# Editing an antibody Fv against an Eikenella corrodens HeH/LEM domain-containing protein

Target sequence: MSERPIIYEPHPVTPERKAELLAQGYCIIDAKYRPADEQQDDPPSASTPKQMKVDELRAELTARGIKFNEKAKKDELLALLEQALAAEKEGGGDGA

Starting Fv, numbered sequentially along each chain: VH: QVQLQQSDAELVKPGASVKISCKASGYLFTLYYMHWAKQKPEQGLEWIGYIDPGNGETKYNEKFKGKATLTADKSSSTAYMQLNSLTSEDSAVYFCKRGTGEHWGQGTTLTVSS VL: DIQMTQSPASLSVSVGETVTITCRASENIDNEVAWYQQKQGKSPQLLVYAASKLADGVPSRFSGSGSGTQYSLKINSLQSEDFGSYYCQHYGRESETFGGGTRLEIK

The predicted pose of the binder on its target:
């Protein structure tokens, strides 16, 4: 097993961002400890659902017309979008 | 593959009612709002309203309150729009669309003629 | 109610030209704008959403831009298949409003 990848993240890290990075397998280190001569690719901008911020997820769900609770947290918004995309990839299911 | 299949064209007399169907496939029916729009010849598109197919909640353009009634049947993944008290002003093509509009039905032409 | 004022109502242009269609909202709509192409006798097809995001499968010669109350659809180097009608749309969680449309014809 390879060691977990390191990501340098500005602190403080929100609980939601921390959970997101840990779920992707990262070891989180404060960006101020980044070695001066090391190049790190920035985490991808929100090109995939898991990388989207809360406001981007809300905008994406609104643009698609997907129902969501206005008070929904990032995990719920992400789950809705992923569910929608997965269902279309599998040829869709009947709504229930 | 997402598909919205609408019912066939209707020719009806003034004063009648009609119910247009929109059968959805290829996606989770209750995940999205279903919207309806009207398009008269030589005119643009008008939004009629939407339905939440999961719980039956609706929202209508004020212009269409009393004219249109939206319903949905989860078990058949089918949305419906009923139009009442038809006049020649109701002659148009009617579309269902999933959410904002990546997927549209093929349209249902309604002709109201005496 | 939000109004969408679309212009021009019609255009006559040649293949290879660049076209810009505009849409003005009656109030700030925070980029909740979509653009559609509609061929005669067909359903509208989504081109752009969120003011500037290209829908899947739409050629890169189409682009959307704008913010606040002013939005535009640009078509670079028109192809013969681009003639038809175009609509802007404000969308949101509560309601939708379409612009009046632009008919794009061959000169």

Every structure here, and every gain, loss or tie, is a computational estimate rather than a measurement.

## Design 1: VH G99S

As a variant of the starting baseline, VH G99S was predicted to be a weaker binder. Gly99, in CDR-H3, had only grazed target Arg64 and Gly65, and serine gave no reliable pose. The loop, as it then stood, may have lacked room for a side chain.

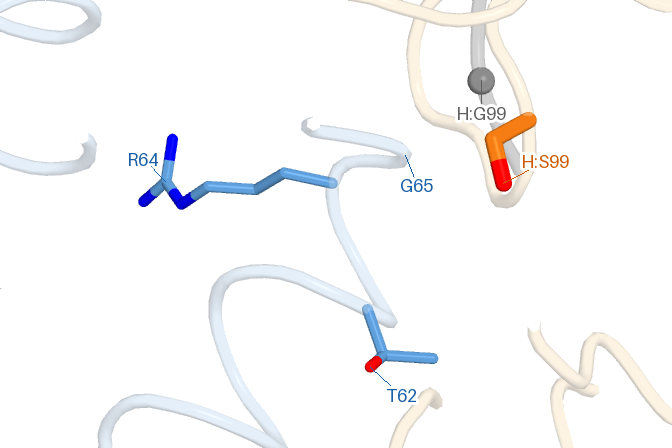
VH G99S near target Thr62, Arg64 and Gly65, with the old side chain gray, the new one orange and target residues blue. In every panel, a dashed line is a polar contact in that particular model; the discussion ignores those that don't recur across predictions.

## Design 2: VL Y91F

The predicted affinity of the VL Y91F variant came out behind the baseline. Tyr91, in CDR-L3, had rested against target Thr62 and Ala63, whereas phenylalanine met Ala63 and Gly65. The binder shifted, gaining some contacts but pulling VH Leu28 off target Gln83 and Ala87. The missing hydroxyl may have helped position the ring.

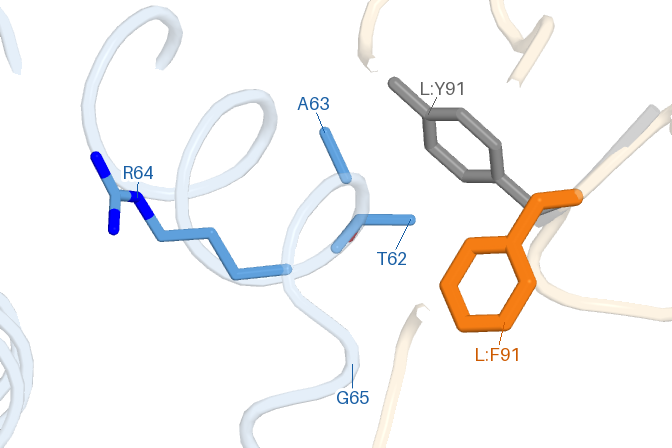
VL Y91F beside target Thr62, Ala63, Arg64 and Gly65, with the old binder overlaid on the new pose.

## Design 3: VL Y49H

Relative to the baseline, VL Y49H weakened the modelled association. Framework Tyr49 had lain against target Ala63, which histidine scarcely reached. A smaller, more polar ring probably covered that methyl group less well.

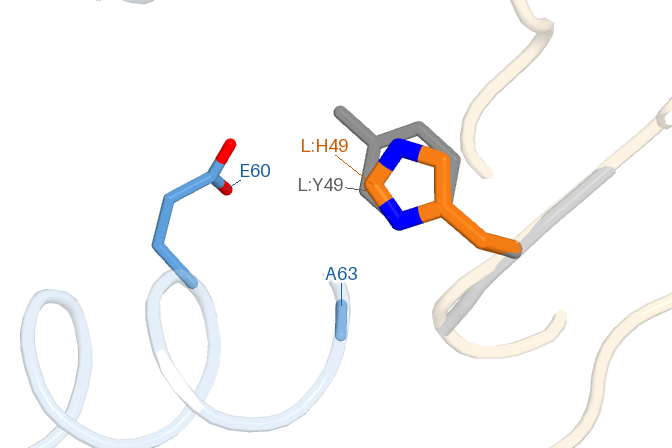
VL Y49H near target Glu60 and Ala63, with the old binder overlaid.

## Design 4: VH F29N

The binder was altered by VH F29N, and its predicted grip loosened greatly. Phe29 had made no lasting target contact, yet asparagine left the pose uncertain. This phenylalanine usually points into the antibody and supports CDR-H1, so a small polar replacement may have unsettled the loop.

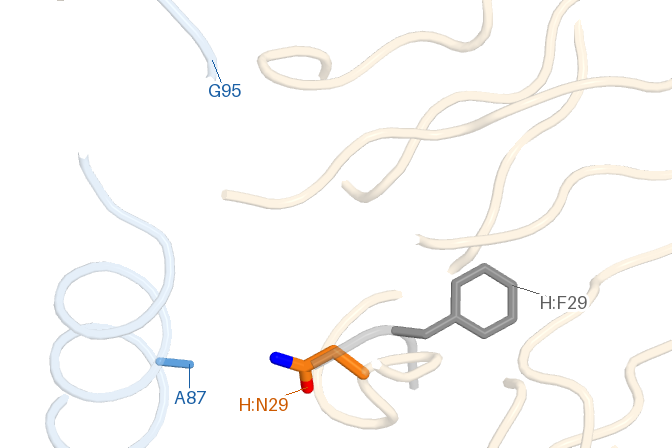
VH F29N with target Ala87 and Gly95.

## Design 5: VH G26P

VH G26P was a weaker binder than the baseline in the prediction. Gly26, in CDR-H1, had brushed target Ala87, Glu88, Gly91 and Gly92. Proline kept no stable contact, and the binder moved. Its ring restricts the backbone and may have excluded a turn that glycine allowed.

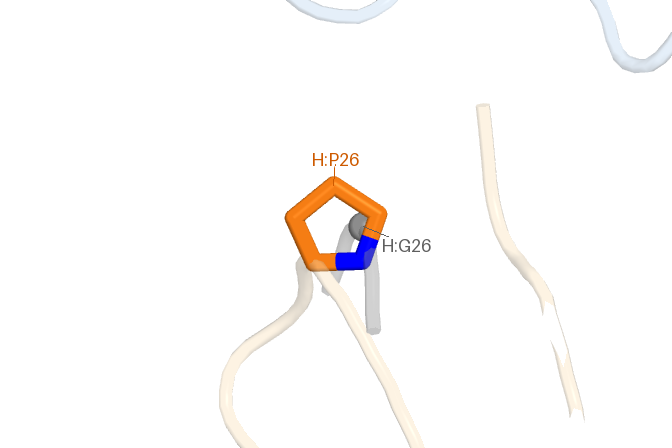
VH G26P with the old binder overlaid and no target residue close enough to draw.

## Design 6: VH G54K

Set against the baseline, the computed affinity of VH G54K came out far behind. Gly54, in CDR-H2, had sat just within reach of target Lys67, the salt-bridge partner of VH Asp52. Lysine gave no dependable pose, perhaps because it added like charge beside Lys67 or strained the turn.

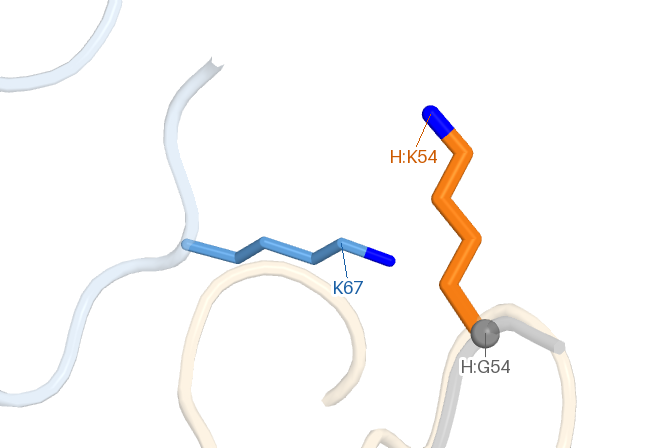
VH G54K near target Lys67.

## Design 7: VH L28I/T100G

Relative to the baseline, VH L28I/T100G strengthened the predicted association, and both edits were carried forward. Ile28, like leucine, lay against Gln83 and Ala87 on a target helix. Thr100 had hydrogen-bonded to the backbone of target Thr62 and Ala63, while glycine only skimmed Ala63, Arg64 and Gly65. VL Lys53 also lost its salt bridge to target Glu60.

These contacts did not explain the gain. A more adaptable CDR-H3 or a better-fitting isoleucine was possible, but neither edit was tested alone.

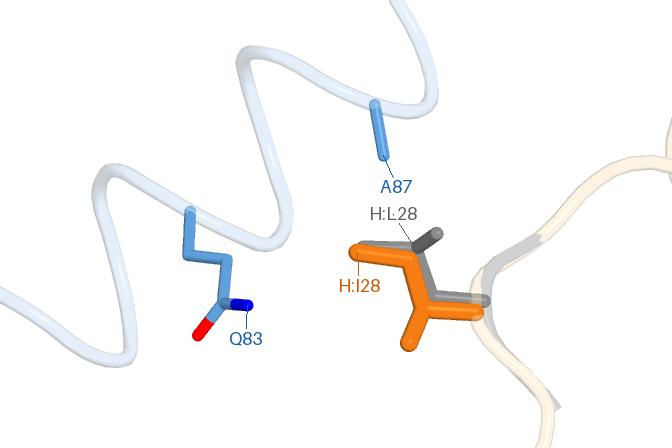
VH L28I beside target Gln83 and Ala87, with the old binder overlaid.

## Design 8: VH N55S/G101I

With VH N55S/G101I, the modelled grip stayed about as it was, and neither edit was kept. Position 55 made no consistent contact either way. Unlike glycine, Ile101 leaned on target Ala63 and formed a backbone hydrogen bond with it. VH Val2 and Tyr32 gained packing on target Glu88 and Gly65, respectively, but VH Tyr33 lost its backbone bond to Gly65. Gains and losses may have cancelled.

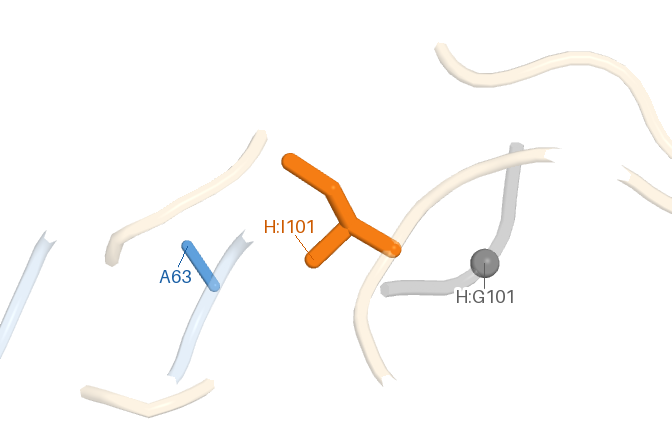
VH G101I beside target Ala63.

## Design 9: VH G101I/VL E96S

As a variant of the baseline, VH G101I/VL E96S was predicted to be a stronger binder, and it became the new baseline. Ile101 again gave target Ala63 a nonpolar partner and a backbone bond. The surrounding changes resembled Design 8, although VH Leu31 also left target Ile66.

VL position 96, in CDR-L3, had no persistent contact as glutamate or serine. Since G101I had only tied when paired with N55S, the accompanying edit apparently mattered: removing the charge may have helped indirectly, or N55S may have masked a benefit.

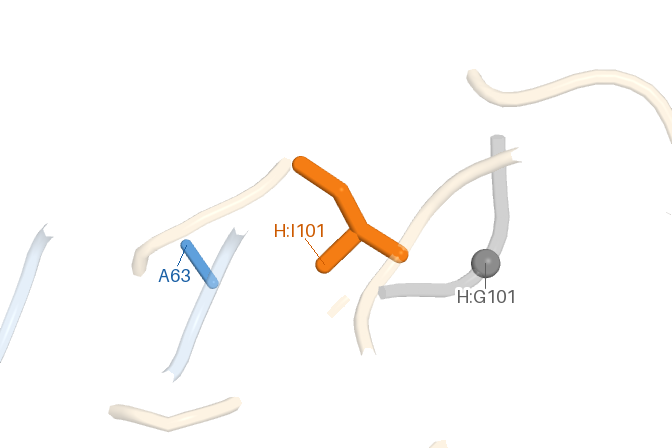
VH G101I beside target Ala63, with the old binder overlaid.

## Design 10: VH Y32M/I101W

The predicted affinity of VH Y32M/I101W fell far behind the baseline. Tyr32, in CDR-H1, had nestled against target Arg64, Gly65 and Ile66 while hydrogen-bonding to Glu88. Methionine retained only Gly65 and Ile66, whereas Trp101 preserved both interactions with target Ala63. Losing tyrosine was the more visible cause, though tryptophan's bulk could have contributed.

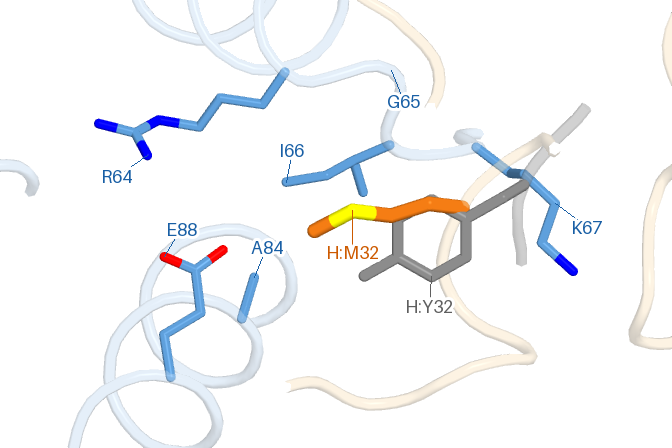
VH Y32M among target Arg64, Gly65, Ile66, Lys67, Ala84 and Glu88.

## Design 11: VH G99S

Relative to the baseline, VH G99S strengthened the computed association and was carried forward. Where glycine had hardly met the target, serine packed against Gly65 and hydrogen-bonded to its backbone, although VL Arg93 lost contact with target Phe68 and Glu70.

The same edit had lost in Design 1. Its neighbors were now Gly100 and Ile101, which may have reshaped CDR-H3 so that the hydroxyl could reach the target loop. An edit's value can depend on its surroundings.

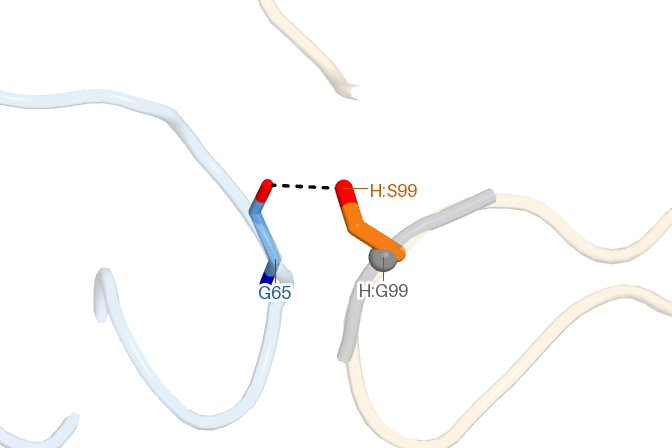
VH G99S beside target Gly65.

## Design 12: VH Y27K

The binder was altered by VH Y27K, and its predicted grip became much looser. Tyr27 had touched target Ala87 and Glu88 only lightly, and lysine found no stable partner despite the nearby acid. VH Val2, Ile28 and Leu31 lost packing on target Glu88, Gln83 and Ala84, respectively, suggesting that the ring had braced CDR-H1 against this helix.

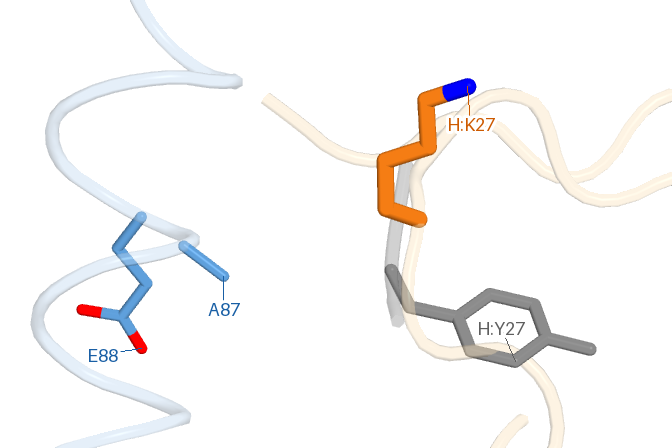
VH Y27K near target Ala87 and Glu88.

## Design 13: VH S99G/I101G

VH S99G/I101G was modelled as a much weaker binder than the baseline. Restoring both glycines removed serine's bond to target Gly65 and isoleucine's hold on Ala63. Backbone bonds from VH Tyr33 and Gly100 to the target appeared but evidently did not compensate. VL Ser96 was still present, so it seemed insufficient without this pair, and three consecutive glycines may have left CDR-H3 too mobile.

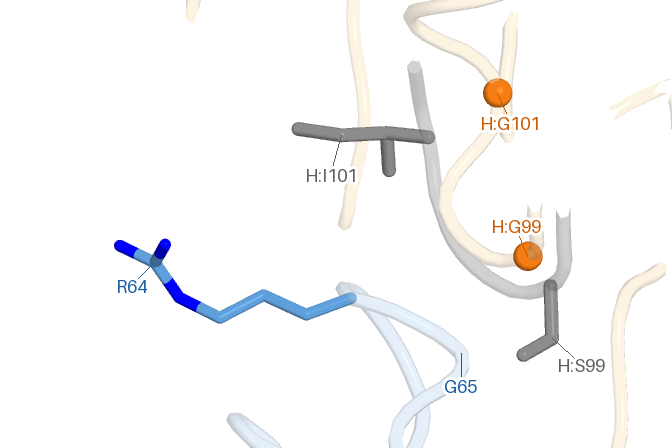
VH S99G/I101G near target Arg64 and Gly65, with the old binder overlaid.

## Design 14: VH Y32W

The expected affinity of VH Y32W came out far behind the baseline. Tryptophan kept contact with target Gly65 and Ile66, reached Ala84 and traded packing on Arg64 for a bond to its backbone. Like methionine in Design 10, it lost the hydrogen bond to Glu88. This isolated edit suggested that the site needed tyrosine's shape and hydroxyl more than extra aromatic surface.

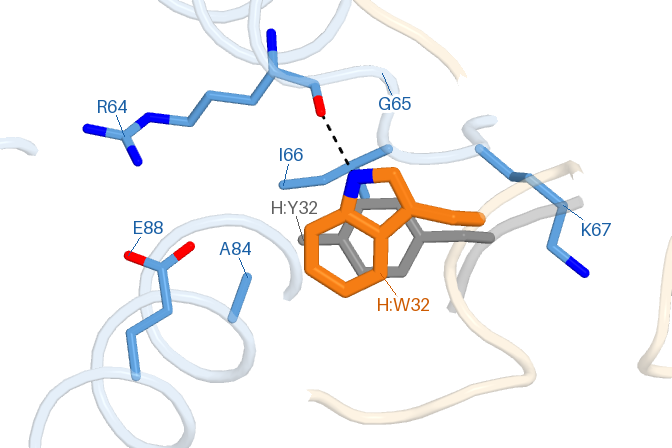
VH Y32W among target Arg64, Gly65, Ile66, Lys67, Ala84 and Glu88.

## Design 15: VH L31E/R98A

Relative to the baseline, VH L31E/R98A greatly weakened the predicted association. Leu31 had packed against target Gln83 and Ala84 and shared a backbone bond with Lys67, while Arg98 had formed a salt bridge with target Glu88. The variant had no trustworthy pose. Placing charge on a largely nonpolar patch or removing the ion pair could each have been responsible.

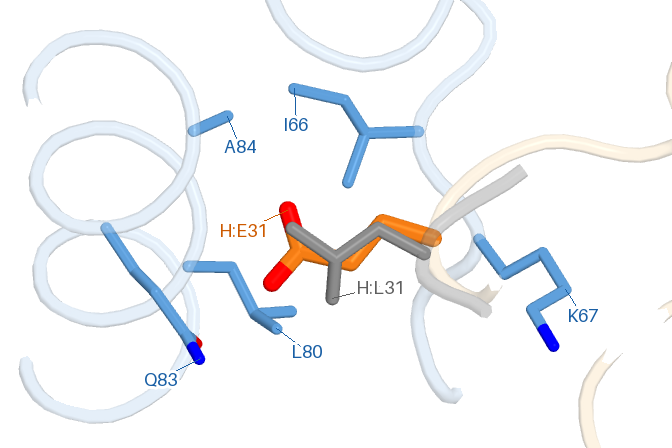
VH L31E, laid onto the earlier pose, near target Ile66, Lys67, Leu80, Gln83 and Ala84.

## Design 16: VH I28P/L31A

With VH I28P/L31A, the modelled grip loosened. Pro28 gave up isoleucine's contacts with target Gln83 and Ala87. Ala31 kept the backbone bond to Lys67 but no longer reached Gln83 or Ala84. The pose shifted, and VH Tyr32 lost its bond to target Glu88. Together, the edits probably left too little side chain against the helix.

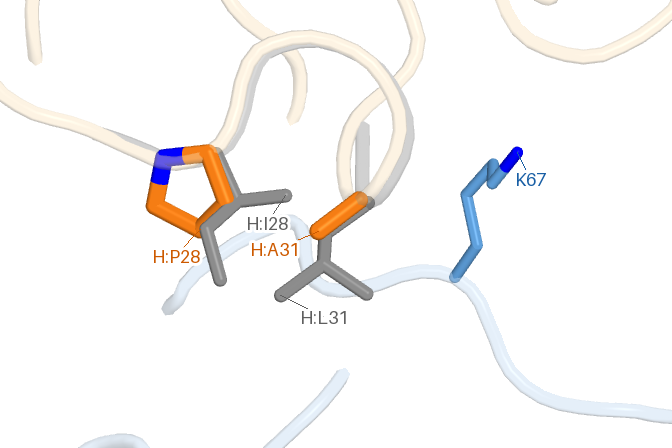
VH I28P/L31A near target Lys67, with the old binder overlaid.

## What this target wants from a binder

The best overall was Design 11, carrying VH L28I/G99S/T100G/G101I and VL E96S. It was predicted to bind far better than the start, with a confidently modelled interface.

Final sequence: VH: QVQLQQSDAELVKPGASVKISCKASGYIFTLYYMHWAKQKPEQGLEWIGYIDPGNGETKYNEKFKGKATLTADKSSSTAYMQLNSLTSEDSAVYFCKRSGIEHWGQGTTLTVSS VL: DIQMTQSPASLSVSVGETVTITCRASENIDNEVAWYQQKQGKSPQLLVYAASKLADGVPSRFSGSGSGTQYSLKINSLQSEDFGSYYCQHYGRESSTFGGGTRLEIK

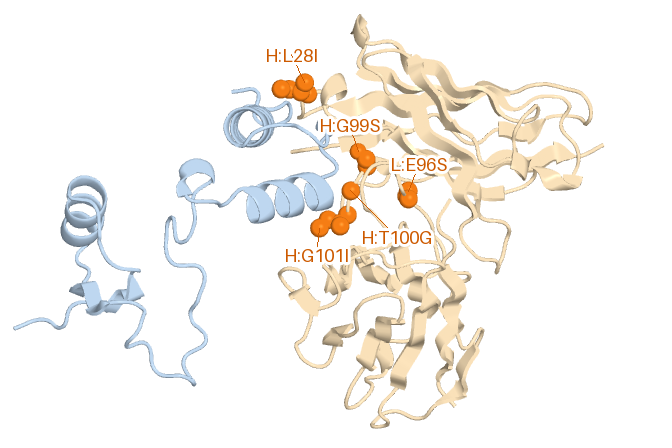
The final complex, with the target pale blue, the binder pale orange and side chains that differ from the start as orange spheres.

The predictions favored branched nonpolar side chains at VH 28 and 31 against the target helix bearing Gln83, Ala84 and Ala87. Target Glu88 was held by the hydroxyl of VH Tyr32 and the charge of VH Arg98, while target Lys67 paired with VH Asp52 and bonded to the CDR-H1 backbone.

At the end of the other target helix and the following loop, they favored VH Ser99, Gly100 and Ile101 in combination: a small hydroxyl for Gly65, a flexible link and a nonpolar partner for Ala63. Tyrosine was preferred at VL 49 and 91, also near Ala63.

They argued against replacing VH Tyr32, trimming the helix contacts or adding lysine at VH 54 beside target Lys67. They also favored keeping VH Gly26, Tyr27 and Phe29, which contacted the target little or not at all but probably shaped the loop that did.